# Mutating a nanobody against a HEPN domain-containing protein

Target, a HEPN domain-containing protein from Desulfosarcina: MQYCPTCKALLKGNRICKRCRTDVSKALEAAEQAQAHLKLAAEAYTDNRFETMLHHARRAFSLHRTRSSRRLLACAALLQENFELALLTWKASMTVLKEK

Starting nanobody binder, numbered sequentially along the chain: EVQLVESGGGLVQPGGSLRLSCAASGRTFSLYSLGWFRQAPGKGRELVASIRAGGGSTYYPDSVEGRFTISRDNAKRMVYLQMNSLRAEDTAVYYCAAAWVRGPSELEPYWGQGTQVTVSS

This is the structural model for those sequences.
Amino acid sequence: MQYCPTCKALLKGNRICKRCRTDVSKALEAAEQAQAHLKLAAEAYTDNRFETMLHHARRAFSLHRTRSSRRLLACAALLQENFELALLTWKASMTVLKEK
Amino acid sequence: EVQLVESGGGLVQPGGSLRLSCAASGRTFSLYSLGWFRQAPGKGRELVASIRAGGGSTYYPDSVEGRFTISRDNAKRMVYLQMNSLRAEDTAVYYCAAAWVRGPSELEPYWGQGTQVTVSS
């Protein structure tokens, strides 16, 4: 997490935003946990453990909604034969990229 | 790259049957999961059938279970939807879709342009 979720100032690694004084510790912890789940999902993919991959992808997405967590969730969904979830999740990741 | 072209739509009486076809271009057709979606006017797209890469498992929602059958022919690069016992509520544009996972964060989806199915007396 590079930016304060409240005022969008650069955090520079601080847990208290220097501009608005918001404590972002819980948001930083959720983003860190999400990153750990992304790594575990990628490892599960490599091992062809697709149910485990989907579990971690869902956890990562629930903790921190990013392009990466959306894309991983879409892939895990397709590998677990949920065609509708896969395509809807993937489409949402493309819409986010187009909306600036 | 895959291009998908649907055909076989048309006007049919309630209780009738239609067979939709989807021709795919591309060298990796057998790797793709395939499906049919439909969209009635003013509604979102909904899945009506899917078939696993490798040709084994199929899925149908309750609204079409027992009436619709998806199949694929990898040699001809075709996917089919047999629709029996058609009802007025089956009226929609039907879309062929394909998807494949290239990596843990890379999904390749493709959509056809659609074929109209109208169920009316």
């Amino acid at each position: 997490m590079q930016y304060c979720p409240t005022c969008k100032a650069l955090l520079k690694g601080n847990r208290i935003c220097k501009r608005c004084r918001t404590d972002v510790s819980k948001a930083l912890e959720a983003a860190e946990q999400a990153q750990a789940h992304l790594k575990l999902a990628a490892e599960a993919y490599t091992d062809n453990r697709f149910e485990t991959m989907l579990h971690h992808a869902r956890r990562a997405f629930s903790l921190h909604r990013t392009r990466s967590s959306r894309r991983l969730l879409a892939c895990a969904a397709l590998l677990q034969e949920n065609f509708e979830l896969a395509l809807l999740t993937w489409k949402a990741s493309m819409t986010v990229l187009k909306e600036k | 790259e895959v291009q998908l072209v649907e055909s076989g739509g048309g006007l049919v009486q309630p209780g009738g049957s239609l067979r939709l076809s989807c021709a795919a271009s591309g060298r990796t057709f057998s790797l793709y999961s395939l499906g049919w979606f439909r969209q009635a006017p003013g509604k979102g797209r909904e899945l009506v059938a899917s078939i696993r890469a490798g040709g084994g498992s199929t899925y149908y929602p309750d609204s079409v279970e027992g009436r619709f059958t998806i199949s694929r022919d990898n040699a001809k690069r075709m996917v089919y939807l047999q629709m029996n016992s058609l009802r007025a509520e089956d009226t929609a544009v039907y879309y062929c879709a394909a998807a494949w996972v290239r990596g843990p964060s890379e999904l390749e989806p493709y959509w056809g342009q659609g074929t109209q199915v109208t169920v009316s007396s």

All structures and binding changes here are computer predictions, not laboratory measurements.

## 1. G35V and E106L

Q: Do G35V and E106L disrupt the binder's association with the target?

A: Yes, predicted association is severely disrupted relative to the parent sequence, here the starting design. G35 in CDR1 only grazes target F83, while E106 in CDR3 grazes target R71, C75 and W90. The more hydrophobic mutant has no reliable pose, and either mutation could be responsible.

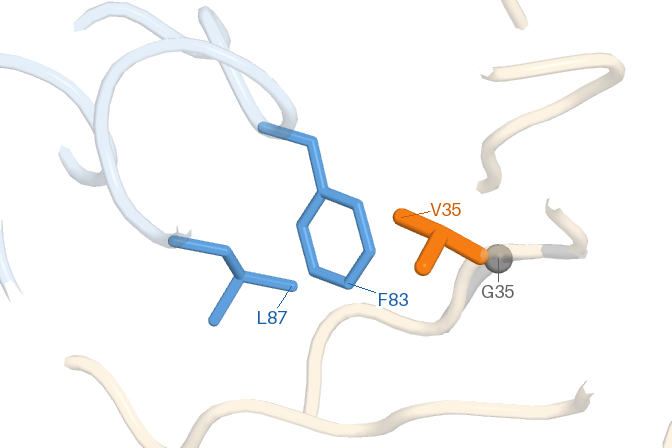
G35V laid onto the parent's pose near target F83 and L87, with the old side chain gray, the new one orange and target residues blue. Each close-up shows one of several predicted models, with close polar atoms joined by dashes; the discussion ignores those that don't recur across predictions.

## 2. A97D

Q: Does A97D strengthen or weaken the complex?

A: It greatly weakens the predicted complex. A97 in CDR3 rests against target F83, and the mutant finds no convincing placement. Burying a charge against an aromatic ring is probably costly.

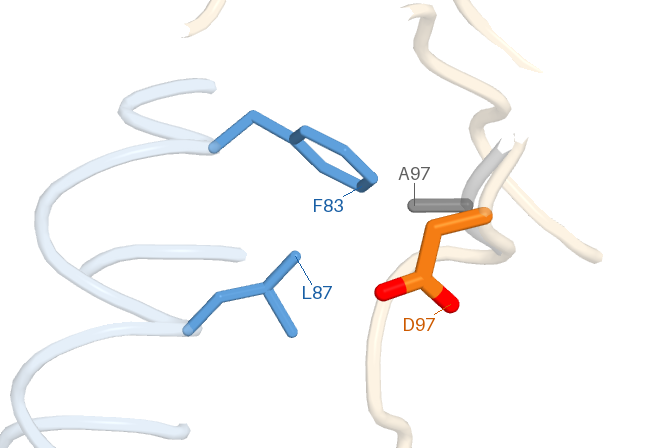
A97D on the parent's pose, with target F83 and L87.

## 3. P104R

Q: Should I prioritize P104R?

A: No, predicted binding falls sharply. P104 in CDR3 packs against target Y45, whereas the arginine mutant docks unreliably. Proline's rigid ring may help shape the loop.

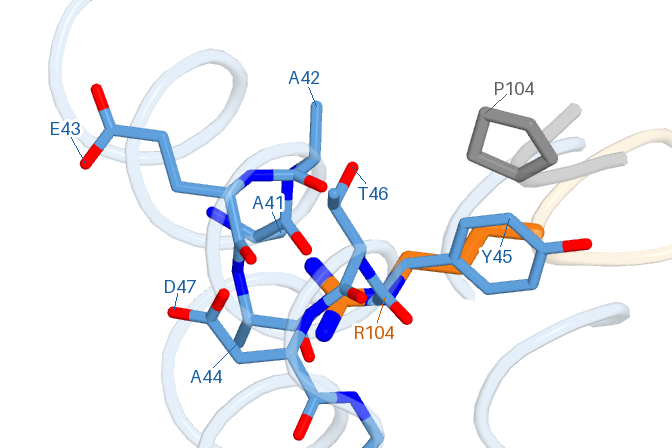
P104R on the parent's pose, with target Y45 and its neighbors.

## 4. S50Y

Q: If we make S50Y, do we lose affinity?

A: Yes, predicted affinity drops steeply. The small S50 in CDR2 sits against target F83. No credible complex emerges with tyrosine, whose ring may crowd the space F83 needs.

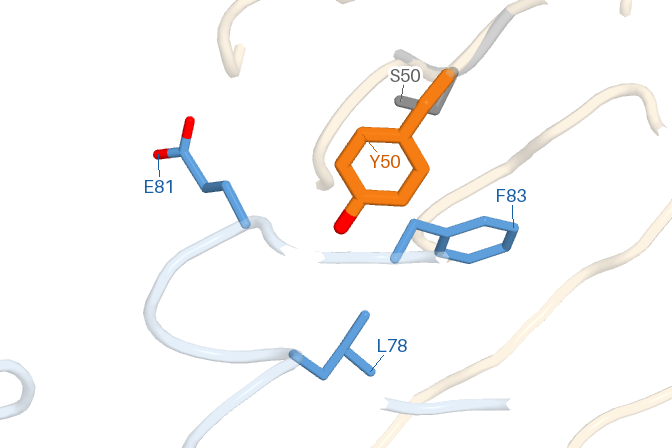
S50Y on the parent's pose, with target L78, E81 and F83.

## 5. G35A and L107F

Q: Would the G35A/L107F mutant bind better or worse than the parent sequence?

A: Far worse, by prediction, with no dependable pose. G35 lies at the edge of target F83, and L107 in CDR3 nestles among target A74, C75, L78 and W90. Both replacements add bulk, so either could spoil the fit.

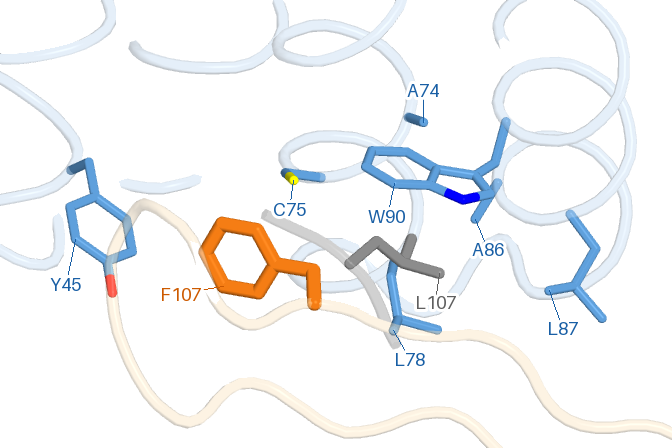
L107F on the parent's pose, with target residues including C75, L78 and W90.

## 6. P104Q

Q: If we swap in P104Q, does the binder hold on any differently?

A: Yes, it is predicted to lose much of its hold. Replacing the proline against target Y45 again leaves the pose uncertain. Glutamine is neutral, so charge alone is unlikely to explain the arginine result.

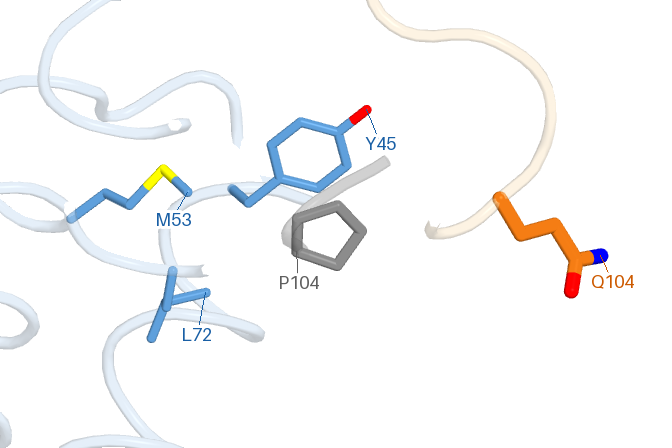
P104Q on the parent's pose, with target Y45, M53 and L72.

## 7. E106N

Q: Does E106N disrupt association with the target?

A: No, predicted association is promoted. The glutamate only skims target R71, C75 and W90, while asparagine hydrogen-bonds to R71. The shorter, neutral amide may sit more comfortably beside this partly hydrophobic surface. This mutant becomes the parent sequence.

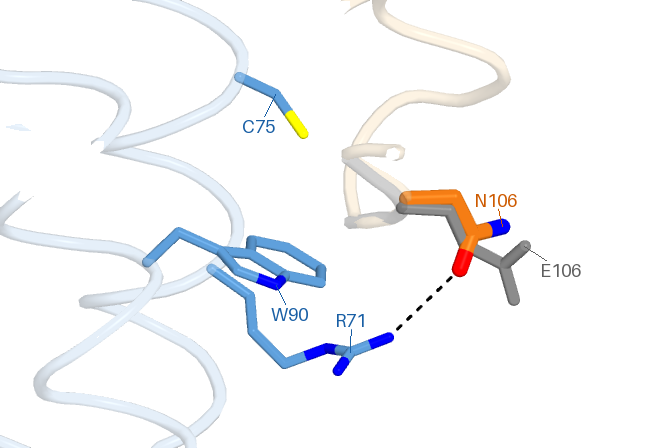
E106N with target R71, C75 and W90.

## 8. P104L and S105F

Q: Do P104L and S105F strengthen or weaken the complex?

A: They weaken the predicted complex. L104 keeps the contact with target Y45 and adds A42 and L72. F105, also in CDR3, retains the backbone hydrogen bond to target R71 and reaches S68 and L72. The added packing does not explain the decline, though losing the proline might.

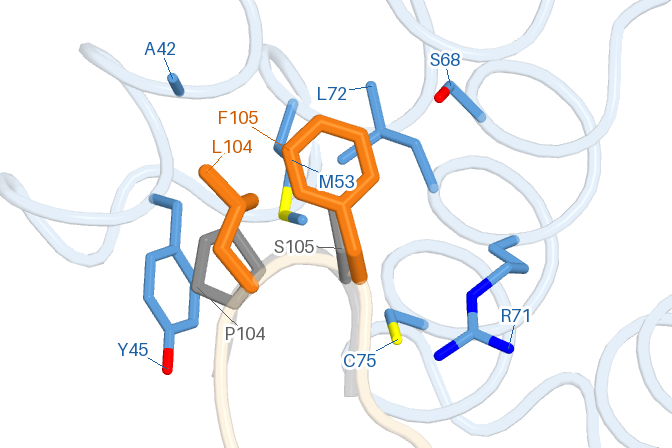
P104L and S105F with target residues including Y45, S68, R71 and L72.

## 9. P104W

Q: Should I prioritize P104W?

A: No, predicted binding falls. Tryptophan covers target A42 and L72 as well as proline's partner Y45. Charged, polar and hydrophobic replacements have all fared worse, suggesting that loop shape matters more here than contact area.

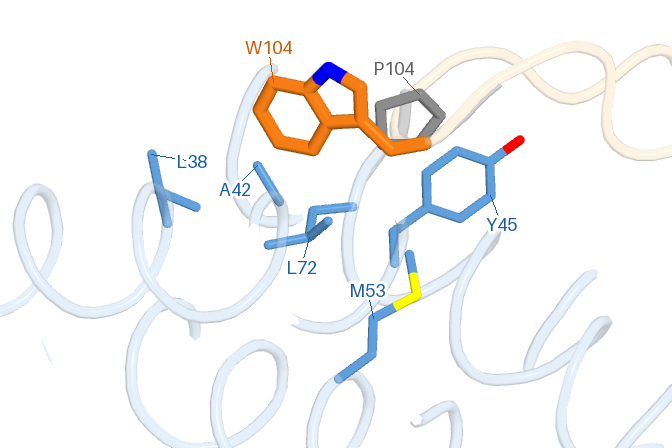
P104W with target residues including A42, Y45 and L72.

## 10. R52K and A97G

Q: If we make R52K and A97G, do we lose affinity?

A: Yes, predicted affinity falls. K52 in CDR2 preserves arginine's salt bridge with target E81, but G97 largely gives up alanine's contact with target F83. Binder L47 also loses its backbone hydrogen bond to target E84. The missing methyl group is a plausible cause, but is not tested alone.

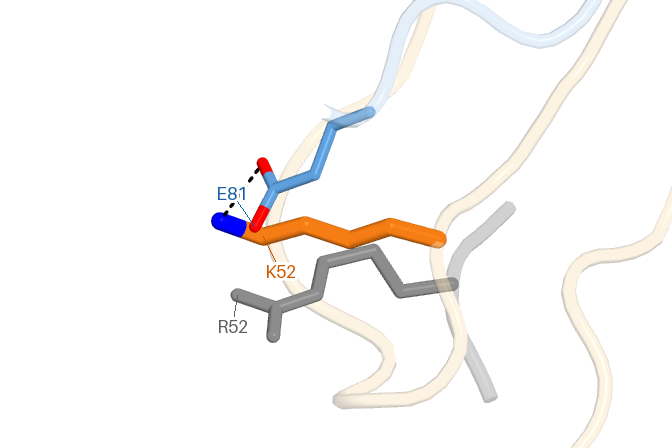
R52K with target E81.

## 11. V101Y and S105Q

Q: Would the V101Y/S105Q mutant bind better or worse than the parent sequence?

A: Far worse, according to the prediction. V101 in CDR3 fits against target C75, L78 and L79; tyrosine leaves L78 and hydrogen-bonds to target Y45. Q105 keeps the backbone bond to target R71, adding a hydrogen bond to S68 and contact with L72. The new bonds may not repay the loss of valine's compact fit.

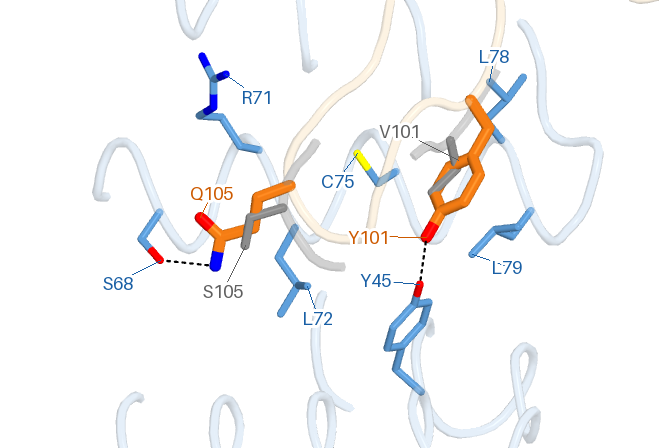
V101Y and S105Q with target residues including Y45, S68, C75 and L78.

## 12. A97F and G103V

Q: If we swap in A97F and G103V, does the binder hold on any differently?

A: Yes, its predicted hold is much weaker. F97 still touches target F83, but V103 in CDR3 loses glycine's faint contact with target Y45 and C75. The binder shifts, and its framework F37 leaves target F83 and E84. Added bulk at either position could be responsible.

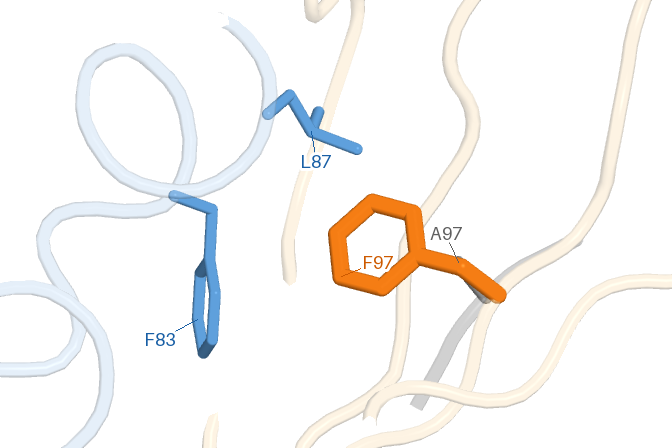
A97F with target F83 and L87.

## 13. A98F

Q: Does A98F disrupt association with the target?

A: Yes, predicted association is badly disrupted. A98 in CDR3 only brushes target F83 and L87, yet phenylalanine leaves no trustworthy pose. A large ring may disturb the base of the loop.

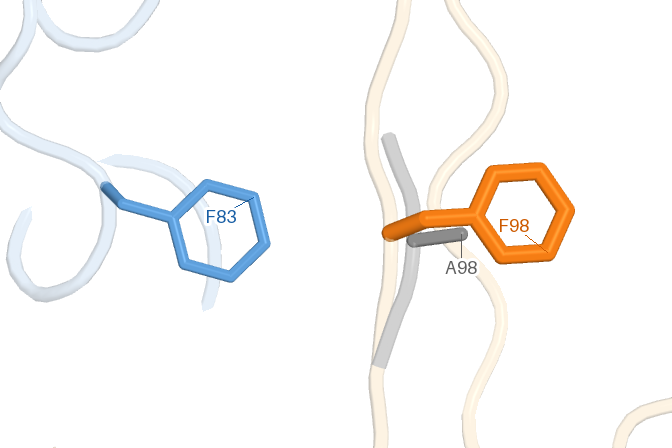
A98F on the parent's pose, with target F83.

## 14. G103R

Q: Does G103R strengthen or weaken the complex?

A: It markedly weakens the predicted complex, which has no settled arrangement. G103 makes little contact with target Y45 and C75, so its value may lie in its small size or backbone freedom.

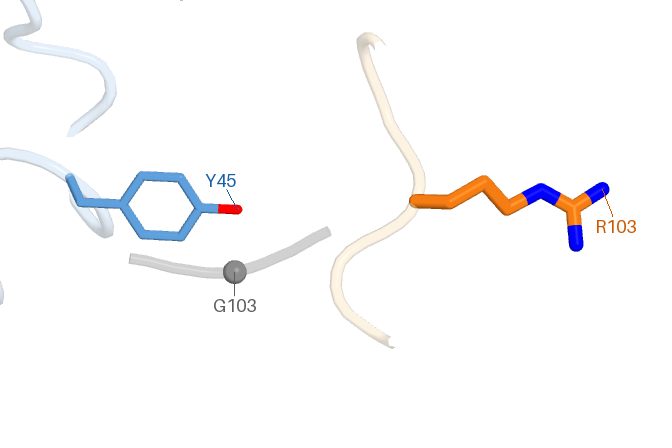
G103R on the parent's pose, with target Y45.

## 15. S50A and L107G

Q: Should I prioritize S50A with L107G?

A: No, predicted binding plunges and no reliable pose remains. S50A removes a hydroxyl beside target F83, while L107G deletes the side chain lying against target C75, L78 and W90. Losing leucine seems the greater cost, but the pairing leaves that unproven.

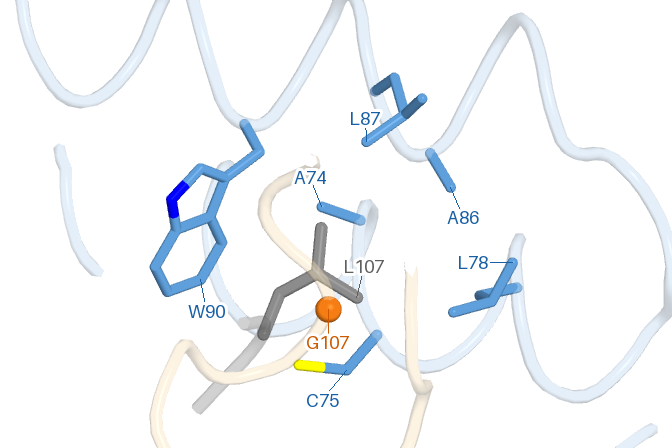
L107G on the parent's pose, with target residues including C75, L78 and W90.

## 16. R52G and S105F

Q: If we make R52G and S105F, do we lose affinity?

A: No, we gain predicted affinity. G52 gives up the salt bridge to target E81, which now hydrogen-bonds to binder S57. Where serine offered a backbone bond to target R71, F105 lays a ring against S68 and L72. That packing may help, though neither mutation is isolated. Both enter the parent sequence.

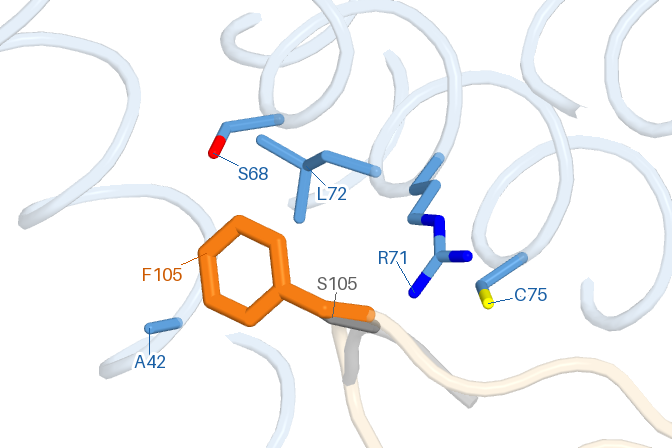
S105F with target residues including S68, R71 and L72.

## 17. G52Y and W100R

Q: Would the G52Y/W100R mutant bind better or worse than the parent sequence?

A: Better, by prediction. G52 has no steady contact, whereas tyrosine packs against target E81 and F83 and hydrogen-bonds to their backbone. CDR3 position 100 only grazes target L78 with either side chain. The contacts point toward Y52, without excluding a contribution from R100. Both are carried forward.

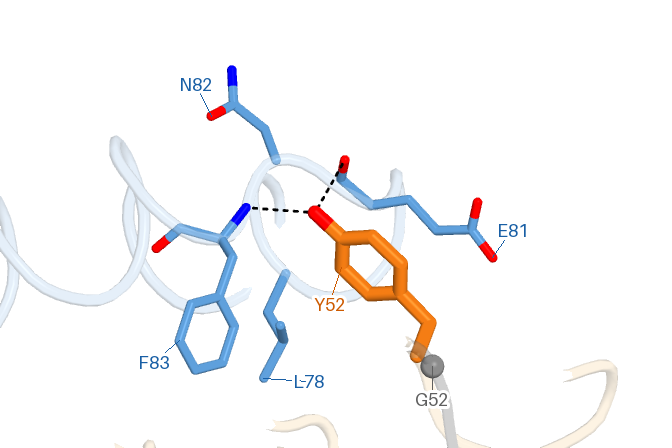
G52Y with target L78, E81, N82 and F83.

## 18. Y52R and R102L

Q: If we swap in Y52R and R102L, does the binder hold on any differently?

A: Not really; predicted binding is about the same. R52 trades tyrosine's backbone bonds and F83 contact for a salt bridge with target E81. CDR3 position 102 stays at the fringe of target Y45. The two ways of engaging E81 may be comparable, although R102L could mask a difference. The parent sequence stays.

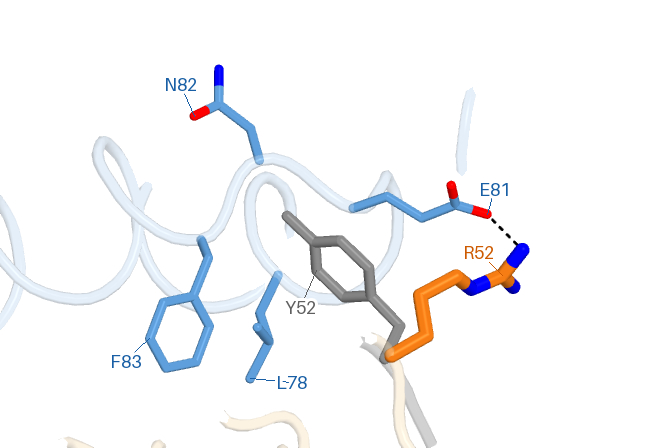
Y52R with target L78, E81, N82 and F83.

## What the predictions favor

The best design is mutant 17, carrying R52Y, W100R, S105F and E106N. It has a confidently modelled interface and far better predicted binding than the start.

Final sequence: EVQLVESGGGLVQPGGSLRLSCAASGRTFSLYSLGWFRQAPGKGRELVASIYAGGGSTYYPDSVEGRFTISRDNAKRMVYLQMNSLRAEDTAVYYCAAARVRGPFNLEPYWGQGTQVTVSS

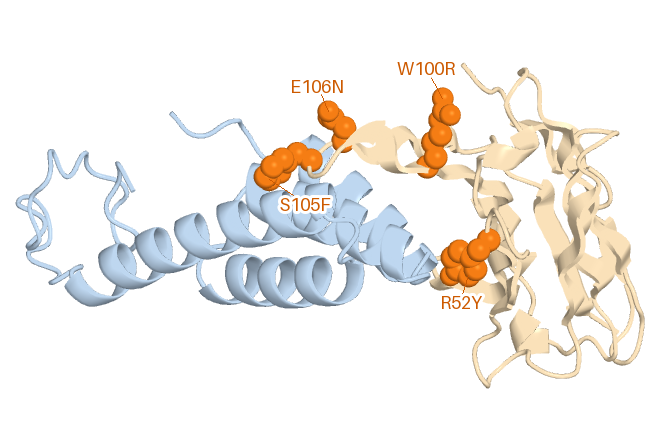
The final complex, with the target pale blue, the binder pale orange and the changed side chains as orange spheres.

The predictions favor small, uncharged side chains around target F83, supplied by binder S33, S50 and A97. Binder framework residues F37, L47 and W111 cover the adjoining target E84 and L87. Target C75, L78, L79 and W90 suit the aliphatic binder residues V101 and L107, with P109 alongside W90. Beside target Y45, the binder does best keeping G103 and P104.

The favored changes lie around this core: an aromatic F105 against target S68 and L72, and Y52 against target E81, where arginine may serve as well. Asparagine beats glutamate at binder position 106, although its bond to target R71 is not evident in the final model.

The predictions argue against charge at binder position 97, bulk at 50, 98 or 103, and replacing P104. Paired mutations also counsel caution at 35, 101 and 107. Extra contacts alone do not ensure better predicted binding.